The target is a carbohydrate-binding domain-containing protein from Pseudoalteromonas, and the stretch shown may be only one domain of it. The binder is a nanobody, a single antibody domain that reaches its target mostly through three loops, CDR1, CDR2 and CDR3. Both chains are numbered straight along the sequences shown.

Target sequence: MKQPKLTAGKTYNVSAWVKLSDDNTAVSPGIKLTLQIEHASTEYLELTTVINVVAGDWVKLSGTYTHSITTEESAALLYVESNELTADFHADDVSVILVEQ

Starting nanobody: QVQLQESGGGLVQAGGSLRLTCALSERTDSIRILGWFRQPPGKEREFVASLLFSWGSTHYTDSVKGRFTISRDNAENTLYLQMNSLKTEDTAVYYCAAGPRPRGLRPEEYDYWGQGTQVTVSS

The two are predicted to dock like this:
Amino acid sequence: MKQPKLTAGKTYNVSAWVKLSDDNTAVSPGIKLTLQIEHASTEYLELTTVINVVAGDWVKLSGTYTHSITTEESAALLYVESNELTADFHADDVSVILVEQ
Amino acid sequence: QVQLQESGGGLVQAGGSLRLTCALSERTDSIRILGWFRQPPGKEREFVASLLFSWGSTHYTDSVKGRFTISRDNAENTLYLQMNSLKTEDTAVYYCAAGPRPRGLRPEEYDYWGQGTQVTVSS
Repeated sequence: MKQPKLTAGKTYNVSAWVKLSDDNTAVSPGIKLTLQIEHASTEYLELTTVINVVAGDWVKLSGTYTHSITTEESAALLYVESNELTADFHADDVSVILVEQ
Repeated sequence: QVQLQESGGGLVQAGGSLRLTCALSERTDSIRILGWFRQPPGKEREFVASLLFSWGSTHYTDSVKGRFTISRDNAENTLYLQMNSLKTEDTAVYYCAAGPRPRGLRPEEYDYWGQGTQVTVSS
């Protein structure tokens, strides 16, 4: 999930919608929205967590992120992770929107 | 780049125990999942166990549940596989593996691999 280039000192609203797939076999998995930022080192920001996800409905994962890294060569990747490696889900409407200041 | 080195393999009698160790090198800031795989003679590499950093959860293939335990020592950047009640079917080359994002159980979903250590369980 490639993200637009983030600007130092700016705050972003970050979200994604997630639904368990029809073929999913994991029971009540948790899901987490995590932002991976690569610069001089790799940082992981766990933005939001939903537990006991049930089949049938889309769930919105959302959070805010303030980008304090000044390195020109920073790469950002947004991903969803589960406590169950067998959890199978769809992600949609991935959004990274600058908060006006 | 992350590098992995296994140790602790060897020959052991059925019913015995071994503890495998995987040392991780510098640059471990990019690791979010650790795992053990094995390759039995004449077979493809198969999943054994994993540990997820964010959740702290562990996963095991059915044939090792209750016998094997995956753990790590974050201070020493070391992954372990404690193998108890070993069976001849556990004979394989064991590999540790790591990735920057948890994705699943297949070998292609892990980015970094050790060289492997032989475990041989005799009857």

The site is a patch of strands edged by loops. Its strands offer the target's Lys32, Gln36, Thr42, Tyr44, Glu46, Leu77, Tyr79 and Glu81; its loops add Ser41, Asn83, Glu84, Leu85 and Thr86. So it mixes acidic, polar and greasy surface. No lab measurement is involved: the structures are computed, and each change is judged by a structure prediction model's own score for the interface.

Each design below alters the baseline, meaning the best design so far. Try to answer each question before reading on.

### Design 1: D29S and P100V

If we make D29S in CDR1 and P100V in CDR3 together, do we lose affinity?

Result: Yes, affinity is predicted to fall, by a large margin, and the baseline stays. In the baseline, the binder's Asp29 side chain hydrogen-bonds to the backbone of the target's Thr42, and Pro100 hydrogen-bonds to Tyr44 through its own backbone. The model can't place the variant reliably, so its new contacts are unknown. Serine is shorter than aspartate and uncharged, which may weaken the hold on Thr42, but the pair doesn't show which change does the harm.

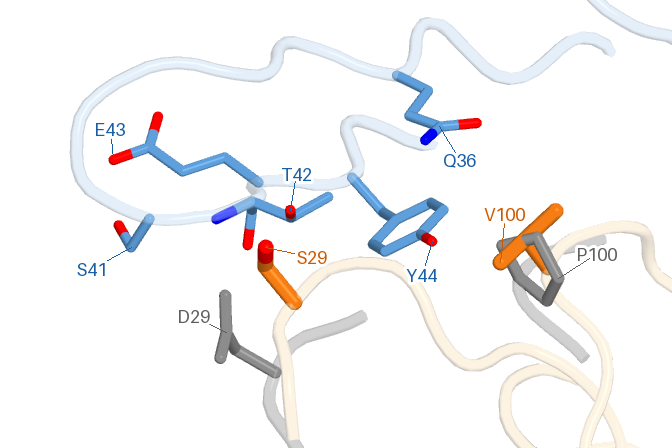
D29S and P100V, laid onto the earlier design's pose, with old side chains gray, new ones orange and the target's residues, including Thr42 and Tyr44, blue. These views use one predicted model apiece and draw its polar contacts as dashes; the text goes by what most predictions agree on, which may be fewer bonds.

### Design 2: S57E and R101Y

For binding to the target, is the variant with S57E in CDR2 and R101Y in CDR3 an upgrade or a downgrade?

Result: A downgrade, and a large one as predicted; the baseline stays. The binder's Ser57 side chain hydrogen-bonds to the backbone of the target's Asn83. Arg101 hydrogen-bonds to Gln36 and lies against Leu77 and Tyr79. No dependable pose comes back for the variant. Glutamate may be unwelcome beside the target's acidic Glu84, and tyrosine lacks arginine's charge, but the two effects can't be separated.

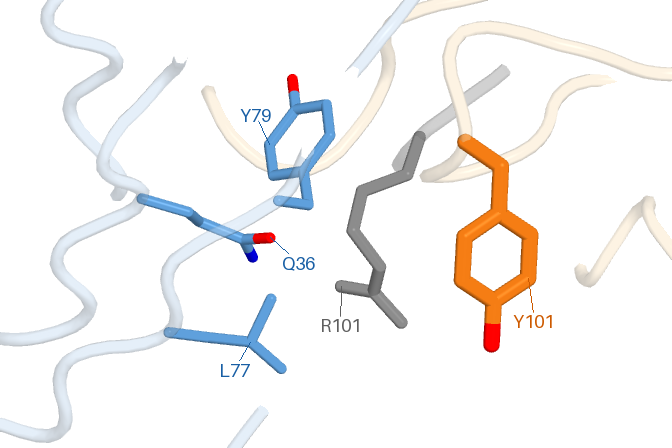
R101Y, laid onto the earlier design's pose, near the target's Gln36, Leu77 and Tyr79.

### Design 3: P100E

Would the variant with P100E in CDR3 bind the target less well than the baseline?

Result: Yes, much less well, by the model's estimate, so the baseline stays. Pro100 touches the target's Tyr44 through a backbone hydrogen bond, which glutamate could in principle also make. Yet the model loses confidence in the whole pose. A likely reason is that glutamate swaps a compact, uncharged, ring-stiffened residue for a flexible, charged one. Here the change stands alone, so the predicted loss belongs to it.

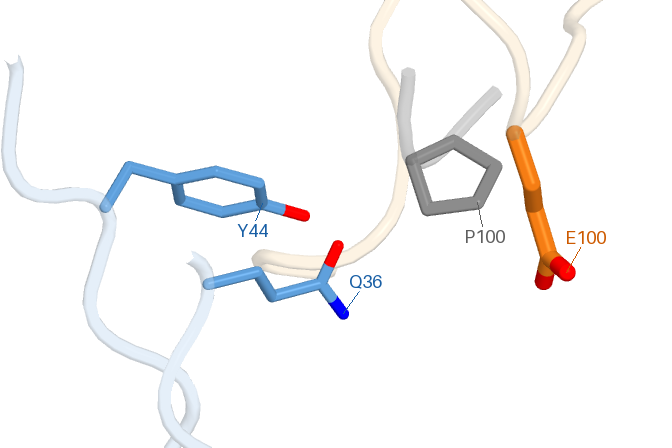
P100E beside the target's Gln36 and Tyr44.

### Design 4: G104D and Y110W

Do G104D and Y110W, both in CDR3, sacrifice binding strength?

Result: Yes, strength is predicted to be sacrificed, heavily, and the baseline stays. Both original residues only graze the target's Leu85, so there is little direct contact to lose. The variant has no pose worth reading. Perhaps a charged aspartate sits poorly near greasy Leu85, or the bulkier tryptophan crowds the loop; the contacts don't decide between them.

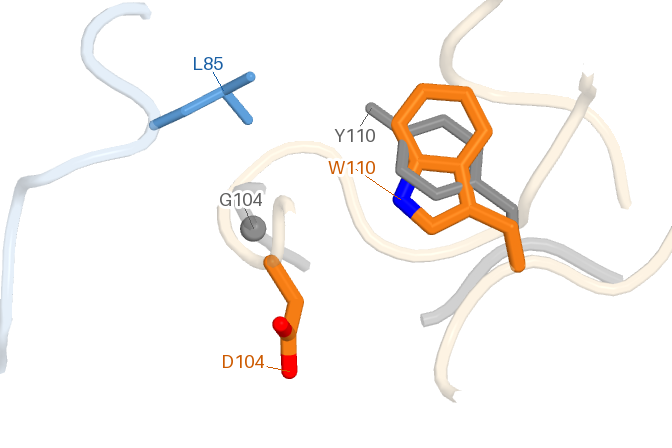
G104D and Y110W, laid onto the earlier design's pose, near the target's Leu85.

### Design 5: L105I

I hope you don't mind my asking, but does L105I in CDR3 reduce how well the binder holds onto the target?

Result: No, the hold is predicted to become firmer, and L105I joins the baseline. Leu105 rests against the target's Leu85, and Ile105 does the same. Both side chains are greasy and equal in size, so the contact suits either. Elsewhere, the binder's Arg32 loses its salt bridge with Glu81, which makes the gain harder to explain; the contacts listed don't account for it.

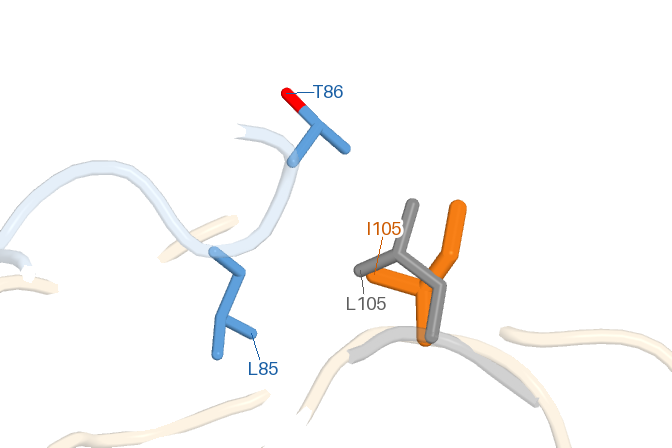
L105I against the target's Leu85 and Thr86.

### Design 6: S57K

Would you kindly tell me whether the variant with S57K in CDR2 is a gain or a loss for binding, in your view?

Result: Seemingly a loss, a plain one in the prediction, and the baseline stays. Ser57 hydrogen-bonds to the backbone of the target's Asn83. Lys57 instead lies along Asn83 and forms a salt bridge with Glu84, an attraction of opposite charges that looks helpful. But the binder's Ser54 side chain gives up its bonds to Lys32 and Glu46, gaining one to Glu81. The new salt bridge probably doesn't repay that rearrangement.

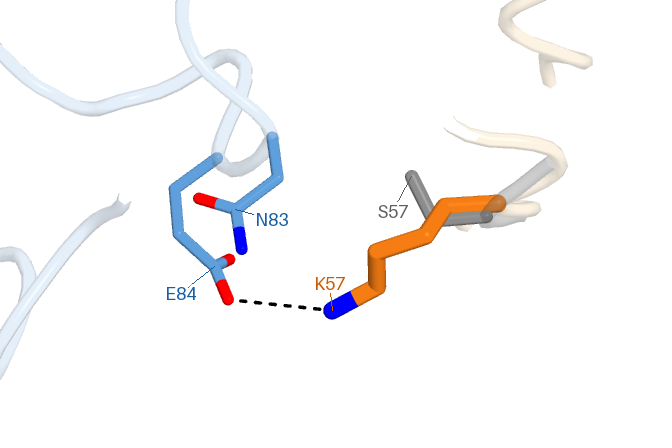
S57K near the target's Asn83 and Glu84.

### Design 7: D29E and P100L

If we make D29E in CDR1 and P100L in CDR3, do we lose affinity?

Result: Yes, a large fall in affinity is predicted, and the baseline stays. Asp29 holds the backbone of the target's Thr42, while Pro100's backbone bonds to Tyr44. Glutamate keeps the negative charge but is longer, so it may not fit the same spot; leucine lacks proline's stiff ring. With no trustworthy pose and two changes at once, the blame stays shared.

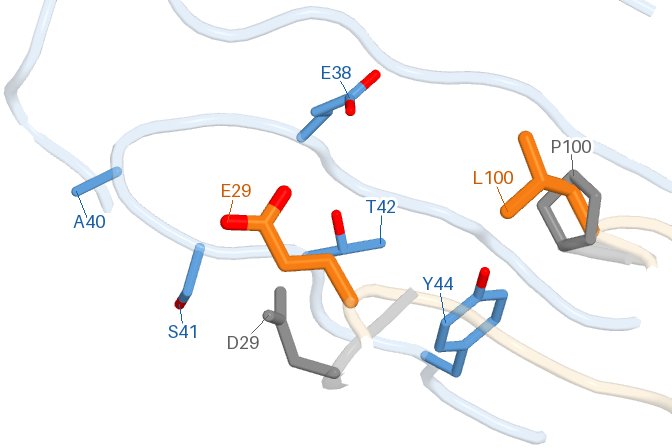
D29E and P100L, laid onto the earlier design's pose, near the target's Ser41, Thr42 and Tyr44.

### Design 8: P102K

For binding to the target, is the variant with P102K in CDR3 an upgrade or a downgrade?

Result: A downgrade, predicted to be large; the baseline stays. Pro102 sits snugly against the target's Glu81. Lysine's positive charge might seem ideal beside an acid, yet the model can't settle on a pose. Lysine is longer and charged, so it probably doesn't fit where compact proline does.

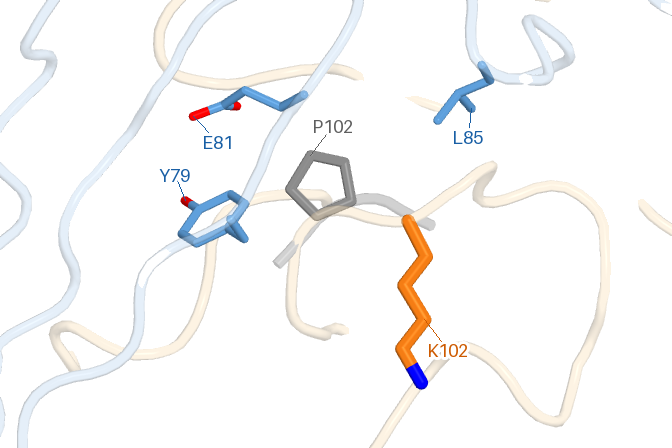
P102K, laid onto the earlier design's pose, near the target's Tyr79, Glu81 and Leu85.

### Design 9: S50A and S54G

Would the variant with S50A and S54G, both in CDR2, bind the target less well than the baseline?

Result: No, it is predicted to bind better, and both changes join the baseline. Position 50 only brushes the target's Leu85 before and after. Ser54's side chain bonds to Lys32 and Glu46; Gly54 has no side chain to do so, but its backbone keeps a hydrogen bond to Lys32. Meanwhile, the binder's Arg32 gains a salt bridge with Glu81 and a hydrogen bond to Tyr79, and framework Phe47 now rests on Leu85. Ser57 loses its bond to Asn83. The gains around Arg32 may outweigh the losses, though neither change can claim the credit alone.

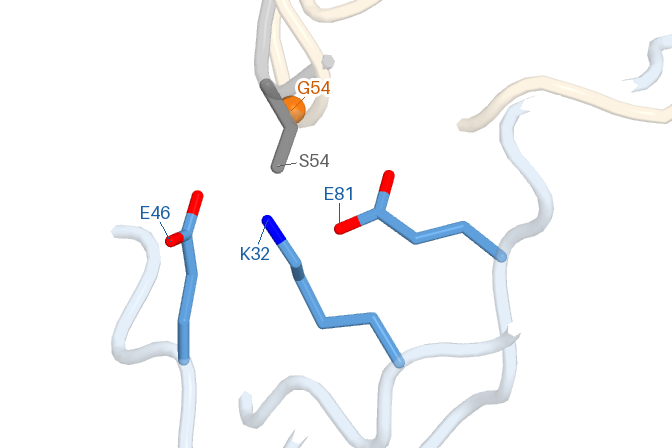
S54G near the target's Lys32, Glu46 and Glu81.

### Design 10: L52Y and G104A

Do L52Y in CDR2 and G104A in CDR3 sacrifice binding strength?

Result: Yes, much of the predicted strength goes, and the baseline stays. Leu52 nestles against the target's Asn83 and Leu85; Gly104 just grazes Leu85. Tyrosine is bulkier and more polar than leucine, so it may fit this greasy contact poorly. The pose is too uncertain to check, and G104A may contribute.

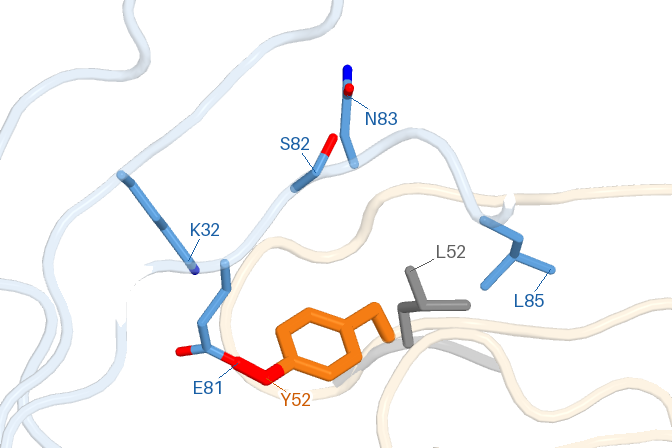
L52Y near the target's Asn83 and Leu85.

### Design 11: W55A

I hope you don't mind my asking, but does W55A in CDR2 reduce how well the binder holds onto the target?

Result: Yes, the hold is predicted to be greatly reduced, and the baseline stays. Trp55 covers the target's Gly30, Ile31, Lys32, Thr49, Ser82 and Asn83, and its side chain hydrogen-bonds to the backbone of Glu81. Alanine is far too small to span that surface and can't make the bond. That likely explains why the model finds no convincing pose.

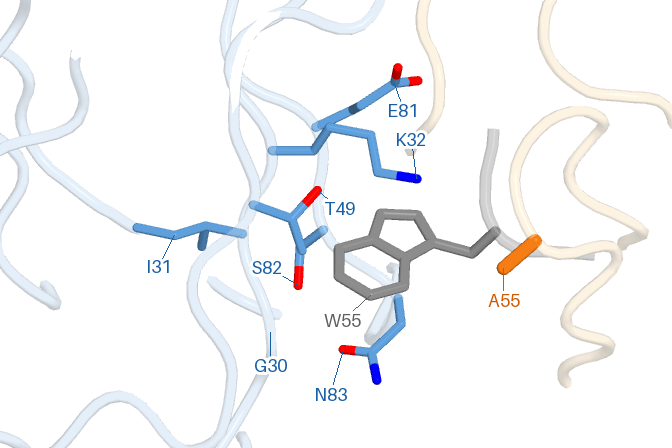
W55A, laid onto the earlier design's pose, among target residues including Ile31, Lys32, Thr49 and Asn83.

### Design 12: L52Y and G54T

Would you kindly tell me whether the variant with L52Y and G54T, both in CDR2, is a gain or a loss for binding, in your view?

Result: Seemingly a loss, and a large one in the prediction; the baseline stays. Leu52 touches the target's Asn83 and Leu85, and Gly54 bonds to Lys32 through its backbone. Both replacements are bulkier, which may crowd the loop. The interface can't be read with confidence, and the design doesn't separate the two effects.

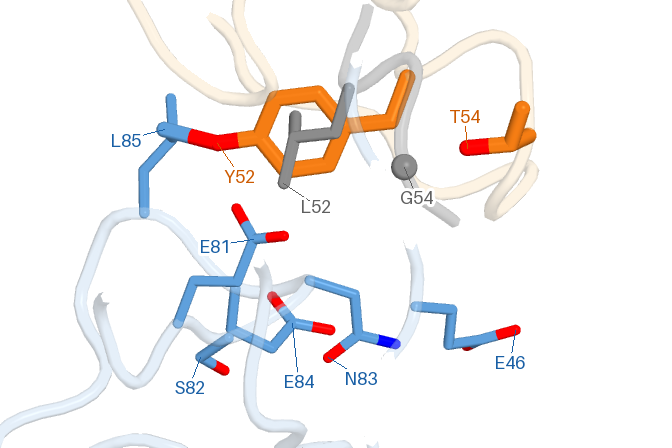
L52Y and G54T near target residues including Glu46, Glu81, Asn83 and Leu85.

### Design 13: H59I

If we make H59I in CDR2, do we lose affinity?

Result: Yes, affinity is predicted to fall a long way, and the baseline stays. His59 lies against the target's Leu85. Isoleucine is greasy too, so that contact alone doesn't explain the loss. Isoleucine does lack histidine's polar, aromatic ring, which may matter here, but with no reliable pose this stays a guess.

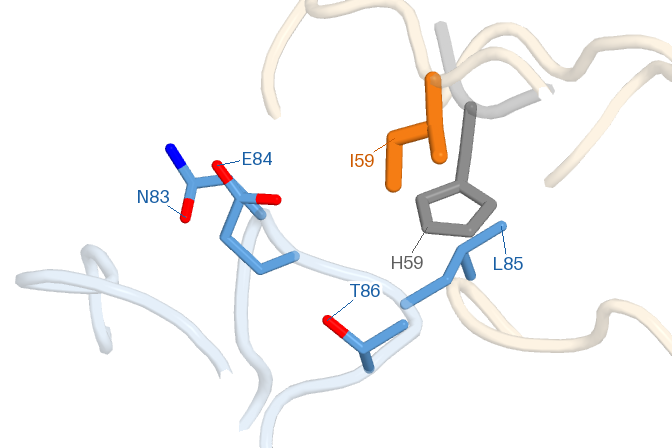
H59I near the target's Asn83, Glu84, Leu85 and Thr86.

### Design 14: A50R and P100F

For binding to the target, is the variant with A50R in CDR2 and P100F in CDR3 an upgrade or a downgrade?

Result: A downgrade, again predicted to be large; the baseline stays. Ala50 is small and barely meets the target's Leu85, while Pro100's backbone bonds to Tyr44. Arginine brings bulk and charge, and phenylalanine a large aromatic ring. Either may disturb the fit, but the model offers no firm pose to show which.

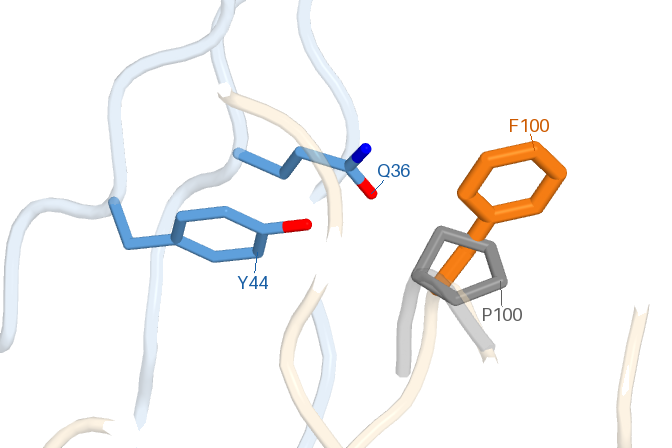
P100F, laid onto the earlier design's pose, near the target's Gln36 and Tyr44.

### Design 15: S57Q

Would the variant with S57Q in CDR2 bind the target less well than the baseline?

Result: No, it is predicted to bind about as well, so the baseline stays. Ser57 now only skims the target's Asn83, whereas Gln57, longer and still polar, hydrogen-bonds to it. At the same time, the binder's Trp55 loses its bond to the backbone of Glu81. One bond gained and one lost probably roughly cancel.

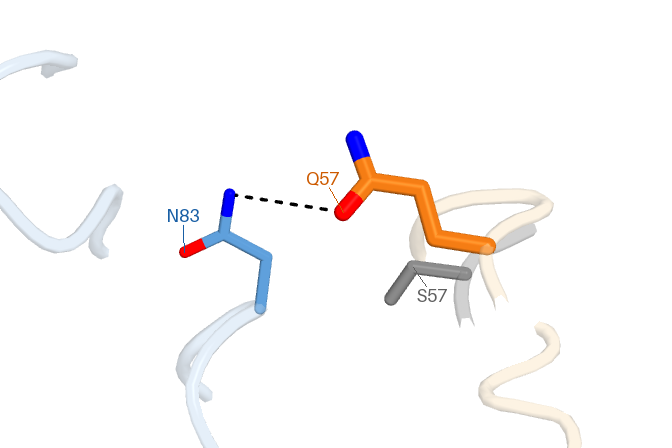
S57Q near the target's Asn83.

### Design 16: S30D

Does S30D in CDR1 sacrifice binding strength?

Result: No, strength is predicted to be preserved, with no clear gain, so the baseline stays. Ser30 hydrogen-bonds to the target's Tyr44 through its backbone, and Asp30 keeps that bond while also resting against Thr42. Since the main contact doesn't depend on the side chain, a small effect makes sense.

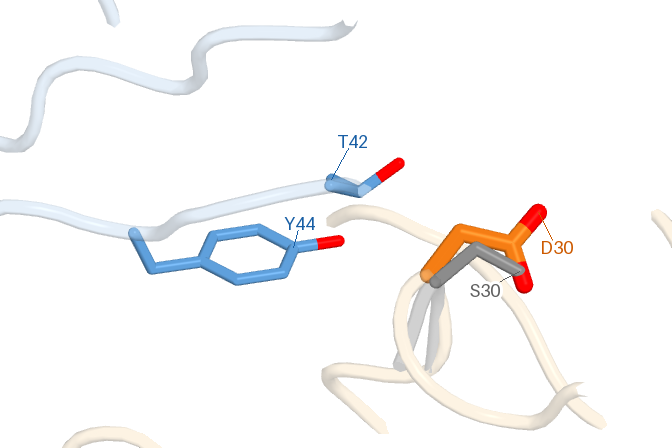
S30D near the target's Thr42 and Tyr44.

### The best design and what the target wants

The best design carries L105I, S50A and S54G. It is predicted to bind far better than the start, though the model is only moderately confident in its interface.

Final nanobody: QVQLQESGGGLVQAGGSLRLTCALSERTDSIRILGWFRQPPGKEREFVAALLFGWGSTHYTDSVKGRFTISRDNAENTLYLQMNSLKTEDTAVYYCAAGPRPRGIRPEEYDYWGQGTQVTVSS

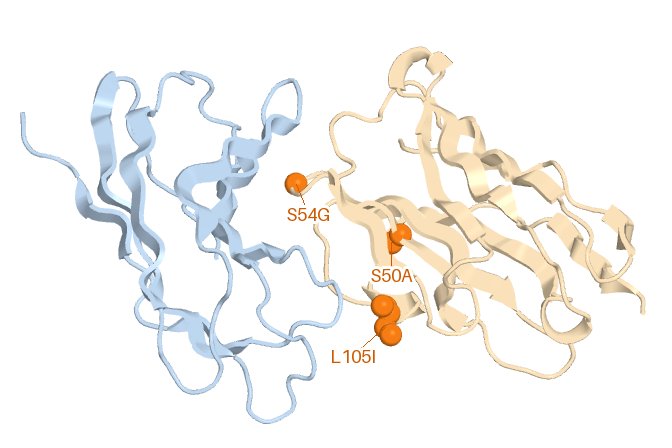
The whole final complex, with the target pale blue, the binder pale orange and the side chains that differ from the start as orange spheres.

For this target, the predictions favor a broad aromatic residue at position 55, where tryptophan covers the strands around Lys32; alanine there is costly. They favor keeping Pro100 and Pro102, since the single changes to glutamate and lysine both fail badly. They also favor His59 over isoleucine.

Near the target's Leu85, a greasy side chain suits position 105, with isoleucine ahead of leucine. Leu52 looks worth keeping, though tyrosine was tried there only alongside other changes. Small residues at 50 and 54 fit the best design, but that pair arrived together. Arg32 pairs with the acids Glu46 and Glu81; it was never varied, so its importance is inferred from contacts alone. The same caution covers Asp29 and Arg101, whose changes always came with a partner.

Positions 30 and 57 are more forgiving: aspartate at 30 and glutamine at 57 change little, though lysine at 57 is worse. What the predictions advise against is trading a well-fitted residue for a new charge, even one opposite to a nearby target residue, as P102K and S57K both show.